# Shaping a nanobody interface on a HEAT repeat protein

The target is the PBS lyase HEAT domain protein repeat-containing protein from Nostoc.

Target sequence: MDLAATSLSLIATERHLKSLLSILSISSDPIQRNSVVYAISFLSNYQGNQEVISTLTEVAANIAEAPFIRAQALEGIGNKLSHELPENLYQPAVNVIIQGLDDTEAEVRFWSCFAAGALEIKETLPKLQLLAQTDKTIVAGWWSVGEEAEDSVTLMTGGEPPLRKPYNLPTN

Starting nanobody: EVQLVESGGGLVQAGGSLRLSCVASGIFAGSRLNAWYRQPPGNERDWVATIYRKRTEYADSVKGRFTVSRDNAKNTLYLQMNSLEPEDTATYYCWDNRNQIWGQGTLVTVSS

Here is the predicted structure of the unmutated complex.
Amino acid sequence: MDLAATSLSLIATERHLKSLLSILSISSDPIQRNSVVYAISFLSNYQGNQEVISTLTEVAANIAEAPFIRAQALEGIGNKLSHELPENLYQPAVNVIIQGLDDTEAEVRFWSCFAAGALEIKETLPKLQLLAQTDKTIVAGWWSVGEEAEDSVTLMTGGEPPLRKPYNLPTN
Amino acid sequence: EVQLVESGGGLVQAGGSLRLSCVASGIFAGSRLNAWYRQPPGNERDWVATIYRKRTEYADSVKGRFTVSRDNAKNTLYLQMNSLEPEDTATYYCWDNRNQIWGQGTLVTVSS
Repeated sequence: MDLAATSLSLIATERHLKSLLSILSISSDPIQRNSVVYAISFLSNYQGNQEVISTLTEVAANIAEAPFIRAQALEGIGNKLSHELPENLYQPAVNVIIQGLDDTEAEVRFWSCFAAGALEIKETLPKLQLLAQTDKTIVAGWWSVGEEAEDSVTLMTGGEPPLRKPYNLPTN
Repeated sequence: EVQLVESGGGLVQAGGSLRLSCVASGIFAGSRLNAWYRQPPGNERDWVATIYRKRTEYADSVKGRFTVSRDNAKNTLYLQMNSLEPEDTATYYCWDNRNQIWGQGTLVTVSS
């Protein structure tokens, strides 16, 4: 059972993406919506895919989406955005990351910091430096927004960030 | 629902090598924090290695002998274990921090 499910995800096809996009277009259930956004964010072999990026960008920009869904979309953009995309897709994705750095919700700010650093969005550097100094809000299961911002600054300036331990990492 | 499945364990002579794999859809991307832990017989689970973004860290007892890596295209986390010693005998578990989940484990036995 588990191997079959894993094998199916490894051979994900355009048809699976289209099915996920269809569900997202009609679902109003936040749990289902988050599951679909998660799946879209992590489909293998969809780096720089135009439909994936435009969808994640739309979700991240939609203030009516619950914060945890918007944060999931920002994580996905950070993993999948490619500089080779047309400007009319690339720039809106960058813009939602920039806007997310000012979001009222810590998990949106956290994943915006991740995405900015992963994509080396240089114009975010001053804001990331400010967050690194000031934003001590801890994101459950991780570390603070400021710590993620600091790590992104370090990556963007040629350094190697420390490996952090999440605040609730198991210690059996 | 995400599930982690480890494999690659077995019996090996001291000085030998093994490569462990952990497979799960969509969780070995750079944004994820993933780790290997091990539980020696009759003992508590100990941290072995962590990977996040392009950064890796190792327990002192395995540094230089073990290498953690991952391949998002294959949805796989790896632990390459070289120069194995009898004290490396343990059940090895992979961990995904985002989902707070463990795999079921794969047993490694290193005989002298």

All structures and binding effects here are computed predictions, not laboratory measurements.

## The CDR1 and CDR2 loops

The first mutant combines S31N, R53M and R55N, and its predicted effect on binding is unfavorable. In the parent sequence, meaning the best design so far, binder Ser31 hydrogen-bonds to target Glu75 and Asn79, while binder Arg53 and Arg55 form salt bridges with target Glu148 and Glu160. The mutant cannot be placed reliably, perhaps because neutral side chains cannot replace those charge pairs.

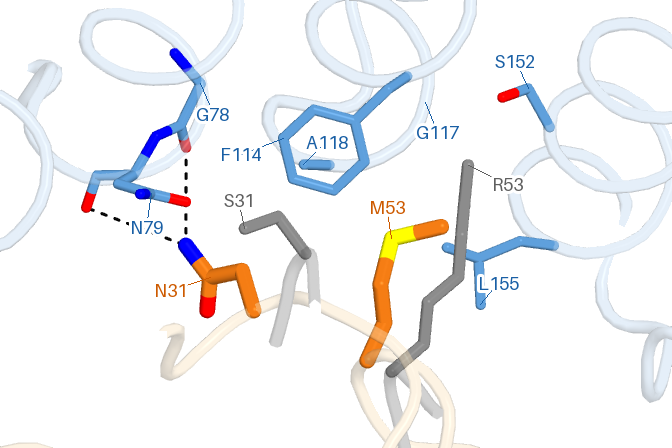
R53M and S31N, with old side chains gray and new ones orange, beside target Asn79, Phe114, Ser152 and Leu155 in blue. Each close-up shows one of several predicted models, with close polar atoms joined by dashes; some don't hold up in repeat predictions, and the text doesn't count them.

Mutant Y52F/R53Y/R55M is modelled as a compromised binder, with no dependable pose. It removes the same arginines, plus the hydroxyl through which binder Tyr52 bonds to target Glu148. Greasier side chains may be a poor match for this acidic stretch.

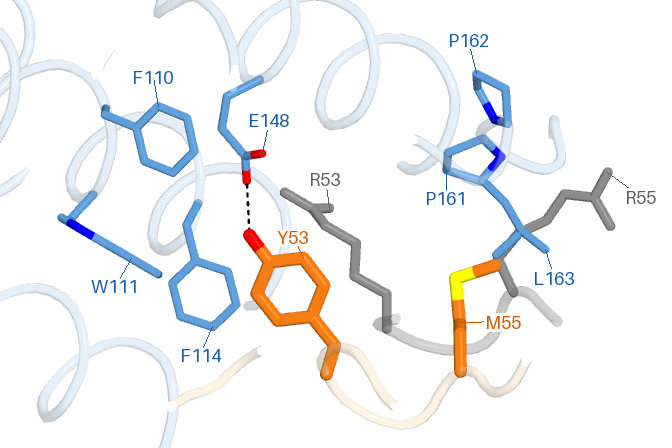
R53Y and R55M near target Phe114, Glu148, Pro161 and Leu163.

The G26I mutant is expected to bind about as tightly as the parent sequence. Binder Gly26 only grazes target Tyr38 and Phe42, whereas isoleucine rests against Phe42, as does the neighboring binder Ile27. Binder Arg32 loses its salt bridge to target Glu75, which may cancel the gain. The starting design remains the parent.

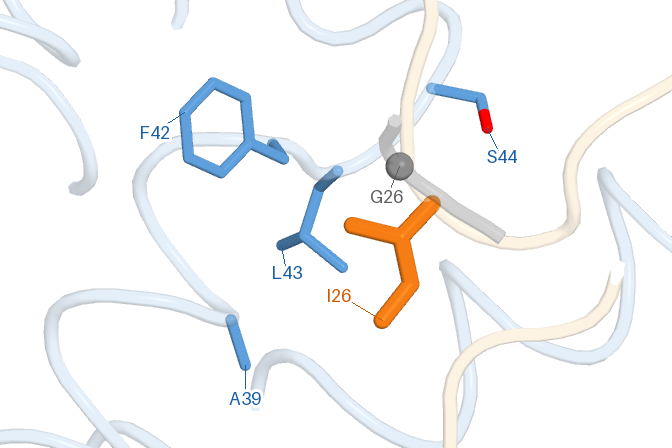
G26I beside target Ala39, Phe42, Leu43 and Ser44.

## Around the target's Trp142 and Trp143

For N97R, the computed effect on binding is unfavorable. Binder Asn97 hydrogen-bonds to the backbone of target Gly141 and lies against Pro166. With arginine there is no trustworthy placement, suggesting that a long, charged side chain fits poorly where a short amide sits.

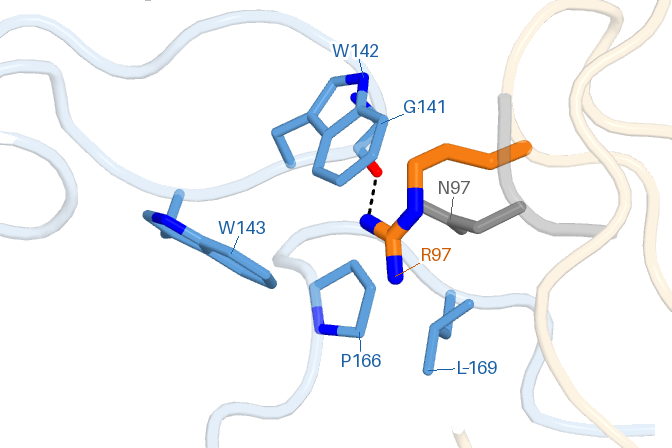
N97R among target Gly141, Trp142, Trp143 and Pro166.

Mutant L33R/Y52F behaves as a weaker binder in the prediction, and its pose is uncertain. Binder Leu33 and Tyr52 both lean on target Trp142 and Trp143. Putting a charge against those rings could be costly, as could losing the tyrosine's bond to target Glu148.

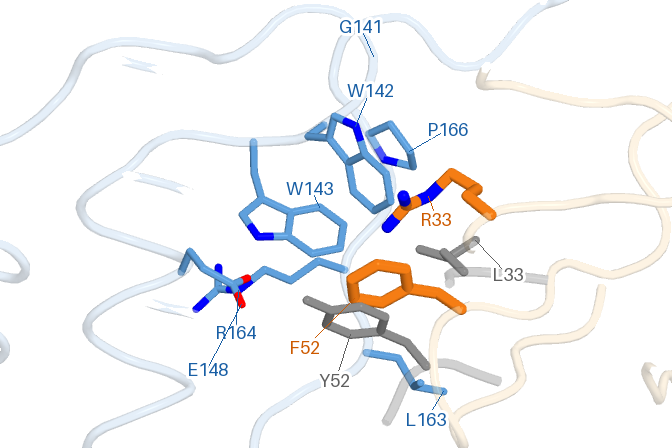
L33R and Y52F near target Trp142, Trp143, Glu148 and Pro166.

With I27L, S31H and L33Q, the nanobody is predicted to bind less tightly than the parent sequence. The swaps reshape a contact with target Tyr38, enlarge a serine that bonds to target Glu75, and bring a polar amide to the tryptophans. No clear pose emerges to show which matters most.

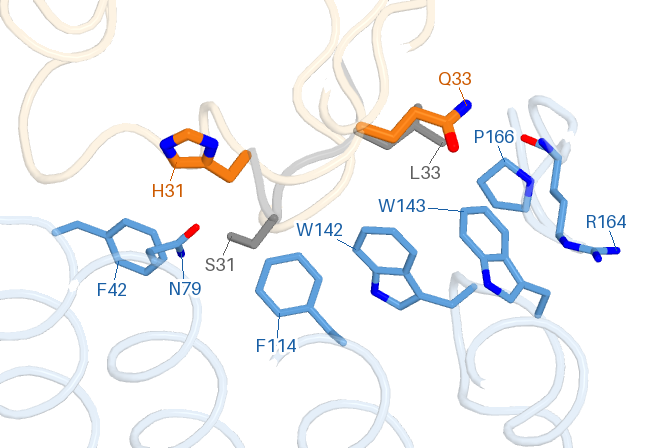
S31H and L33Q, overlaid on the parent's pose, with target Phe42, Asn79, Trp142 and Trp143.

The predicted effect of A29N, L33I and R53K together is unfavorable for binding. In the parent, binder Ala29 touches target Phe42, and binder Arg53 lies along target Phe114 and Leu155 while bonding to Glu148 and Ser152. Although L33I and R53K preserve chemical character, the mutant finds no reliable placement. Shape may matter at those positions, or the new asparagine may be responsible.

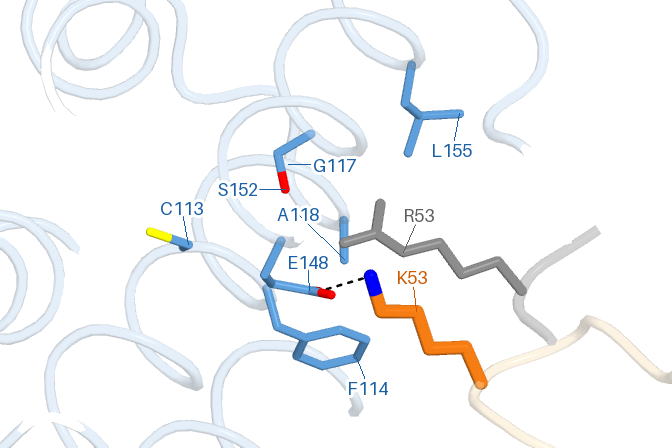
R53K beside target Phe114, Glu148, Ser152 and Leu155.

## CDR3 and its surroundings

Mutant R32S/E57D/N99F is modelled as a greatly improved binder and becomes the parent sequence. Binder Asn99 only brushes target Tyr38, but phenylalanine settles against target Ala4, Leu8, Ile11, Tyr38 and Phe42. Binder Ser32 gives up the arginine's packing and its salt bridge to target Glu75, while binder Asp57 keeps the contact with target Leu163. Covering the hydrophobic patch is the likeliest source of the gain, though N99F is not tested alone.

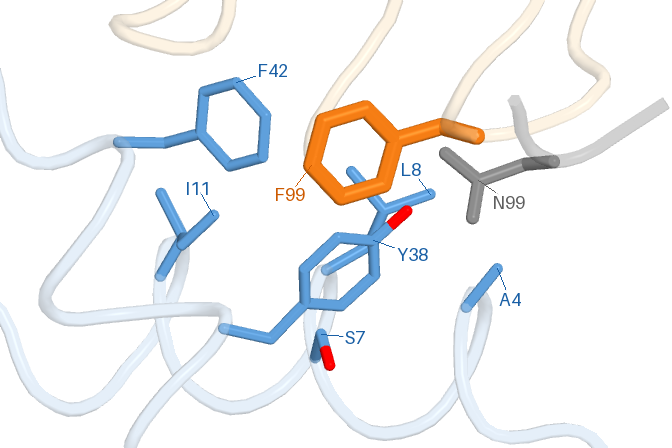
N99F with target Ala4, Leu8, Ile11, Tyr38 and Phe42.

The G26D/R98F mutant is expected to bind far less tightly than this new parent, and cannot be positioned with confidence. Binder Arg98 forms a salt bridge with target Glu75 and a hydrogen bond with Gln72, neither of which a phenyl ring can supply. G26D also puts a charge near the target's nonpolar Ile11 and Phe42, so either swap could hurt.

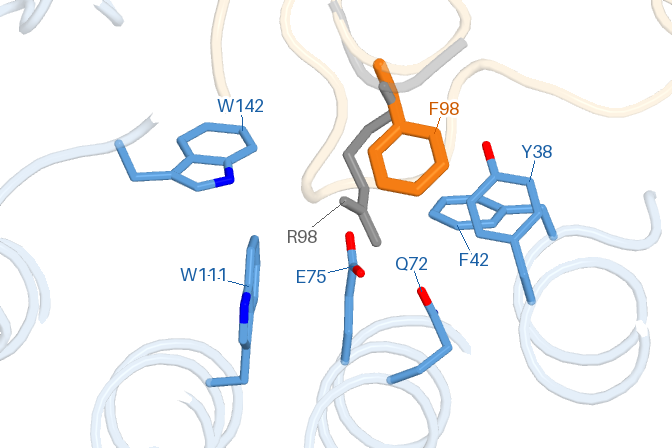
R98F among target Tyr38, Phe42, Gln72, Glu75 and Trp142.

For Q100D, the computed effect on binding is unfavorable, and the swap is dropped. Binder Gln100 just reaches target Asn168, and aspartate makes no lasting contact. So small a change does not explain the result.

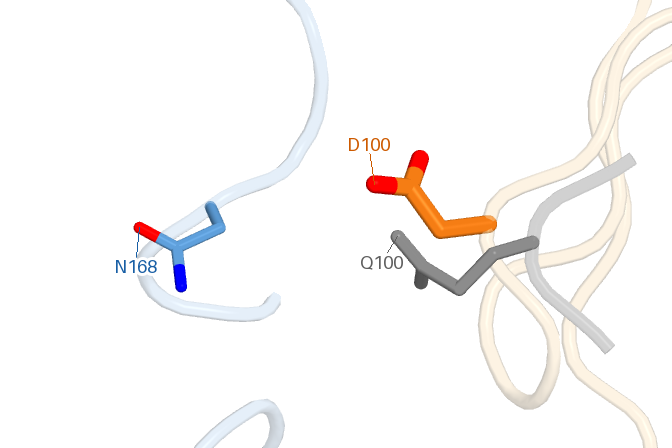
Q100D near target Asn168.

## Where CDR1 and CDR2 meet the target

Mutant A29L/N34L behaves as an improved binder in the prediction, and both swaps are carried forward. Binder Ala29 contacts target Phe42 and Asn79 in the parent, yet neither new leucine touches the target consistently. Instead the pose moves: binder Phe28 gains packing against target Tyr38 and Ala39 and bonds through its backbone to Tyr38, while binder Ser31 leaves target Glu75. The benefit seems indirect, perhaps arising from the shape of CDR1.

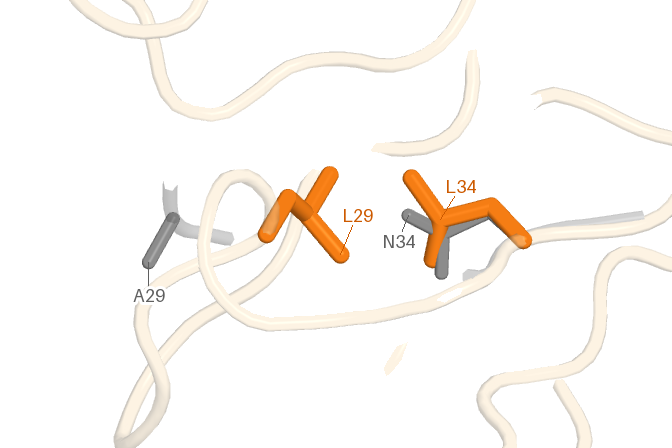
A29L and N34L, with the old binder overlaid on the new pose and no target residue close enough to draw.

With L34V, R55K and D57E, the complex is predicted to hold about as tightly as before, so the parent stays. Binder Arg55 pairs with target Asp151, and lysine pairs with target Glu160 instead, still lying against Pro161 and Leu163. Binder Glu57 also meets that leucine, and Val34 makes no steady contact. One salt bridge apparently substitutes for the other.

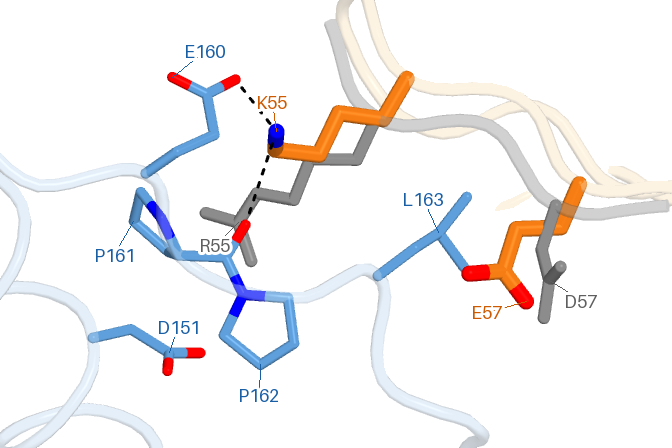
R55K and D57E beside target Asp151, Glu160, Pro161 and Leu163.

The predicted effect of I51L with R55S is strongly unfavorable for binding. Binder Ser55 hydrogen-bonds to the backbone of target Pro161 but lacks the arginine's salt bridge and packing. The nanobody shifts, and its Phe28 stops packing against target Tyr38 and Ala39. Binder Ile51 hardly meets the target, which points toward R55S, although I51L could alter the loop from within.

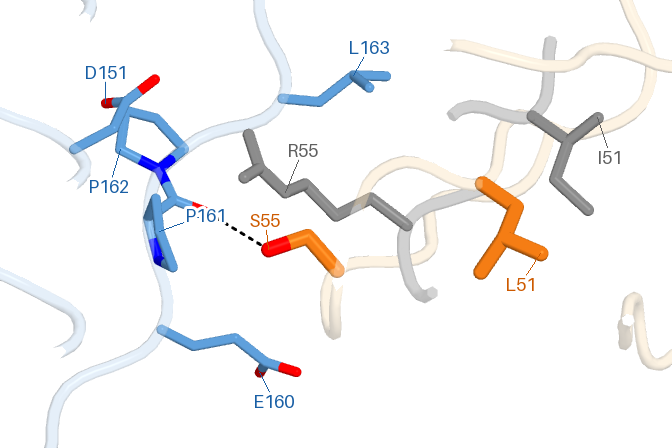
R55S and I51L near target Asp151, Glu160, Pro161 and Leu163.

Mutant F28L/T56M/N97W is modelled as a severely compromised binder with no settled pose. Binder Phe28 nestles among target Ser9, Leu10, Tyr38, Ala39 and Phe42, a space leucine may fill less well. Tryptophan replaces the small amide beside target Gly141 with a bulky ring, echoing N97R. Binder Thr56 is only marginally in contact and seems a less likely cause.

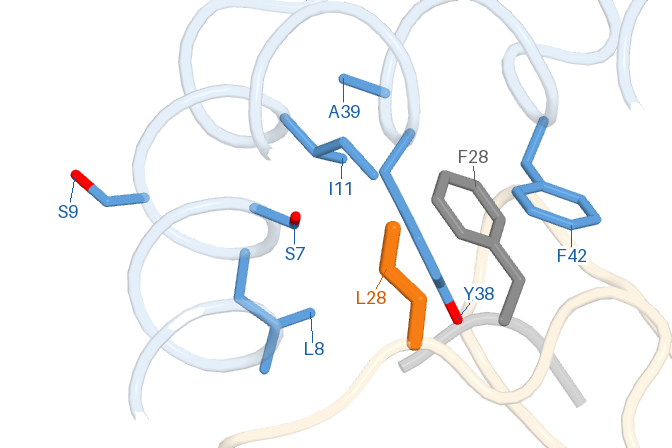
F28L among target Ser9, Ile11, Tyr38, Ala39 and Phe42.

The G30F/T50D mutant is expected to bind less tightly than the parent sequence. Locally it looks attractive: binder Phe30 reaches target Phe114 and Ala118, where glycine only skims Phe42, and binder Asp50 trades threonine's contact with target Leu163 for a salt bridge to Lys165. But the pose changes, breaking the hydrogen bonds from binder Phe28 and Ser31 to target Tyr38. Those losses may outweigh the additions.

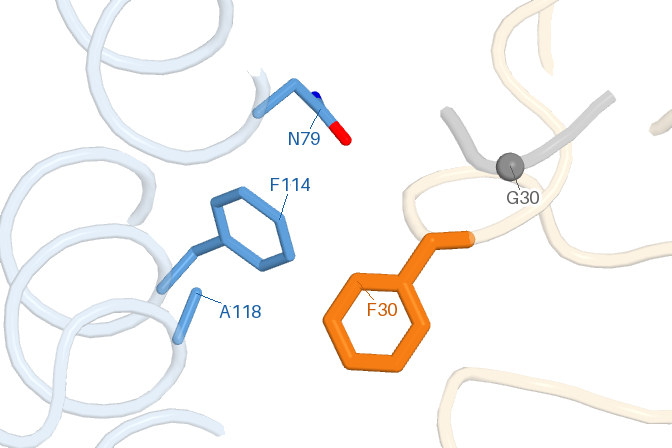
G30F, with the old binder overlaid on the new pose, near target Asn79, Phe114 and Ala118.

For L33T, R53K and D57P, the computed effect on binding is strongly unfavorable, and no credible pose remains. In the parent, binder Leu33 sits against target Trp143 and Pro166, and binder Arg53 against target Phe114. Threonine offers less nonpolar surface, lysine lacks arginine's flat tip, and proline may distort the backbone. Any of these could contribute.

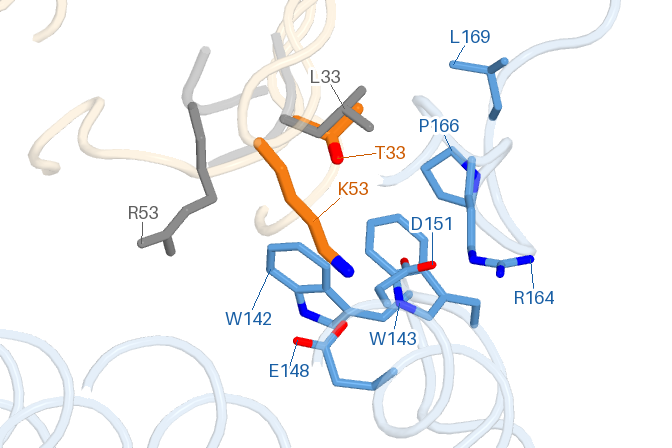
R53K and L33T, overlaid on the parent's pose, with target Trp142, Trp143, Glu148 and Pro166.

## Beside the target's Asn168

Mutant Q100D, now made on the parent carrying A29L and N34L, is modelled as an improved binder and is kept. Binder Gln100 hydrogen-bonds to target Asn168 in this parent, while aspartate only grazes it. Elsewhere, the backbone of binder Asn97 gains a bond to Asn168, and binder Arg45 meets target Asn172. These adjustments may account for the gain, and the swap's earlier loss suggests that its effect depends on the surrounding pose.

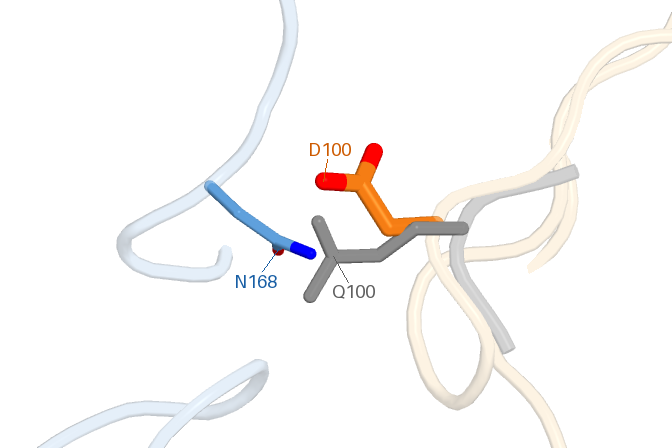
Q100D beside target Asn168.

## What this target wants from a binder

The best design carries A29L, R32S, N34L, E57D, N99F and Q100D. It is predicted to bind far better than the start, with a confidently modelled interface.

Final nanobody: EVQLVESGGGLVQAGGSLRLSCVASGIFLGSSLLAWYRQPPGNERDWVATIYRKRTDYADSVKGRFTVSRDNAKNTLYLQMNSLEPEDTATYYCWDNRFDIWGQGTLVTVSS

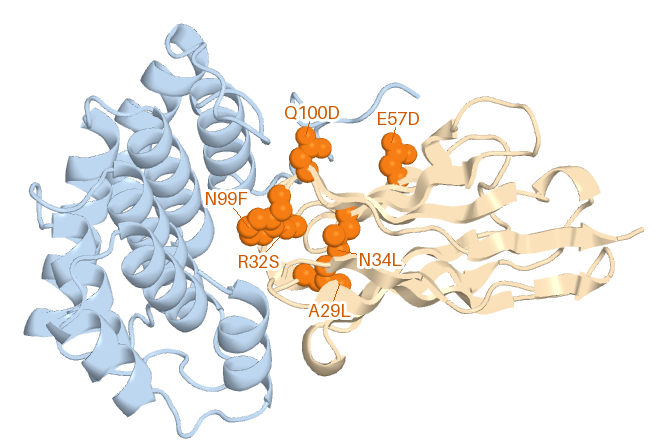
The final complex, with the target pale blue, the binder pale orange and side chains that differ from the start as orange spheres.

The predictions favor aromatic side chains at binder positions 28 and 99, facing the target's hydrophobic patch around Tyr38. They also favor keeping binder Leu33 and Tyr52 against the target's Trp142 and Trp143 pair, with a compact Asn97 bonding to the backbone of target Gly141. Binder Tyr37, Trp95 and Trp102 meet target Pro170, but are never varied.

Positive charge appears useful at binder position 98, opposite target Glu75, and at position 55, near target Asp151 and Glu160, where lysine seems tolerated. Every mutant replacing binder Arg53, which rests on target Phe114, fares worse. Most of these preferences are inferred from combined swaps.

The predictions argue against bulk at binder position 97, polar replacements for Leu33, stripping the charge from CDR2, and new contacts that cost CDR1 its hold on target Tyr38. Peripheral swaps such as Q100D are worth retesting whenever the pose moves.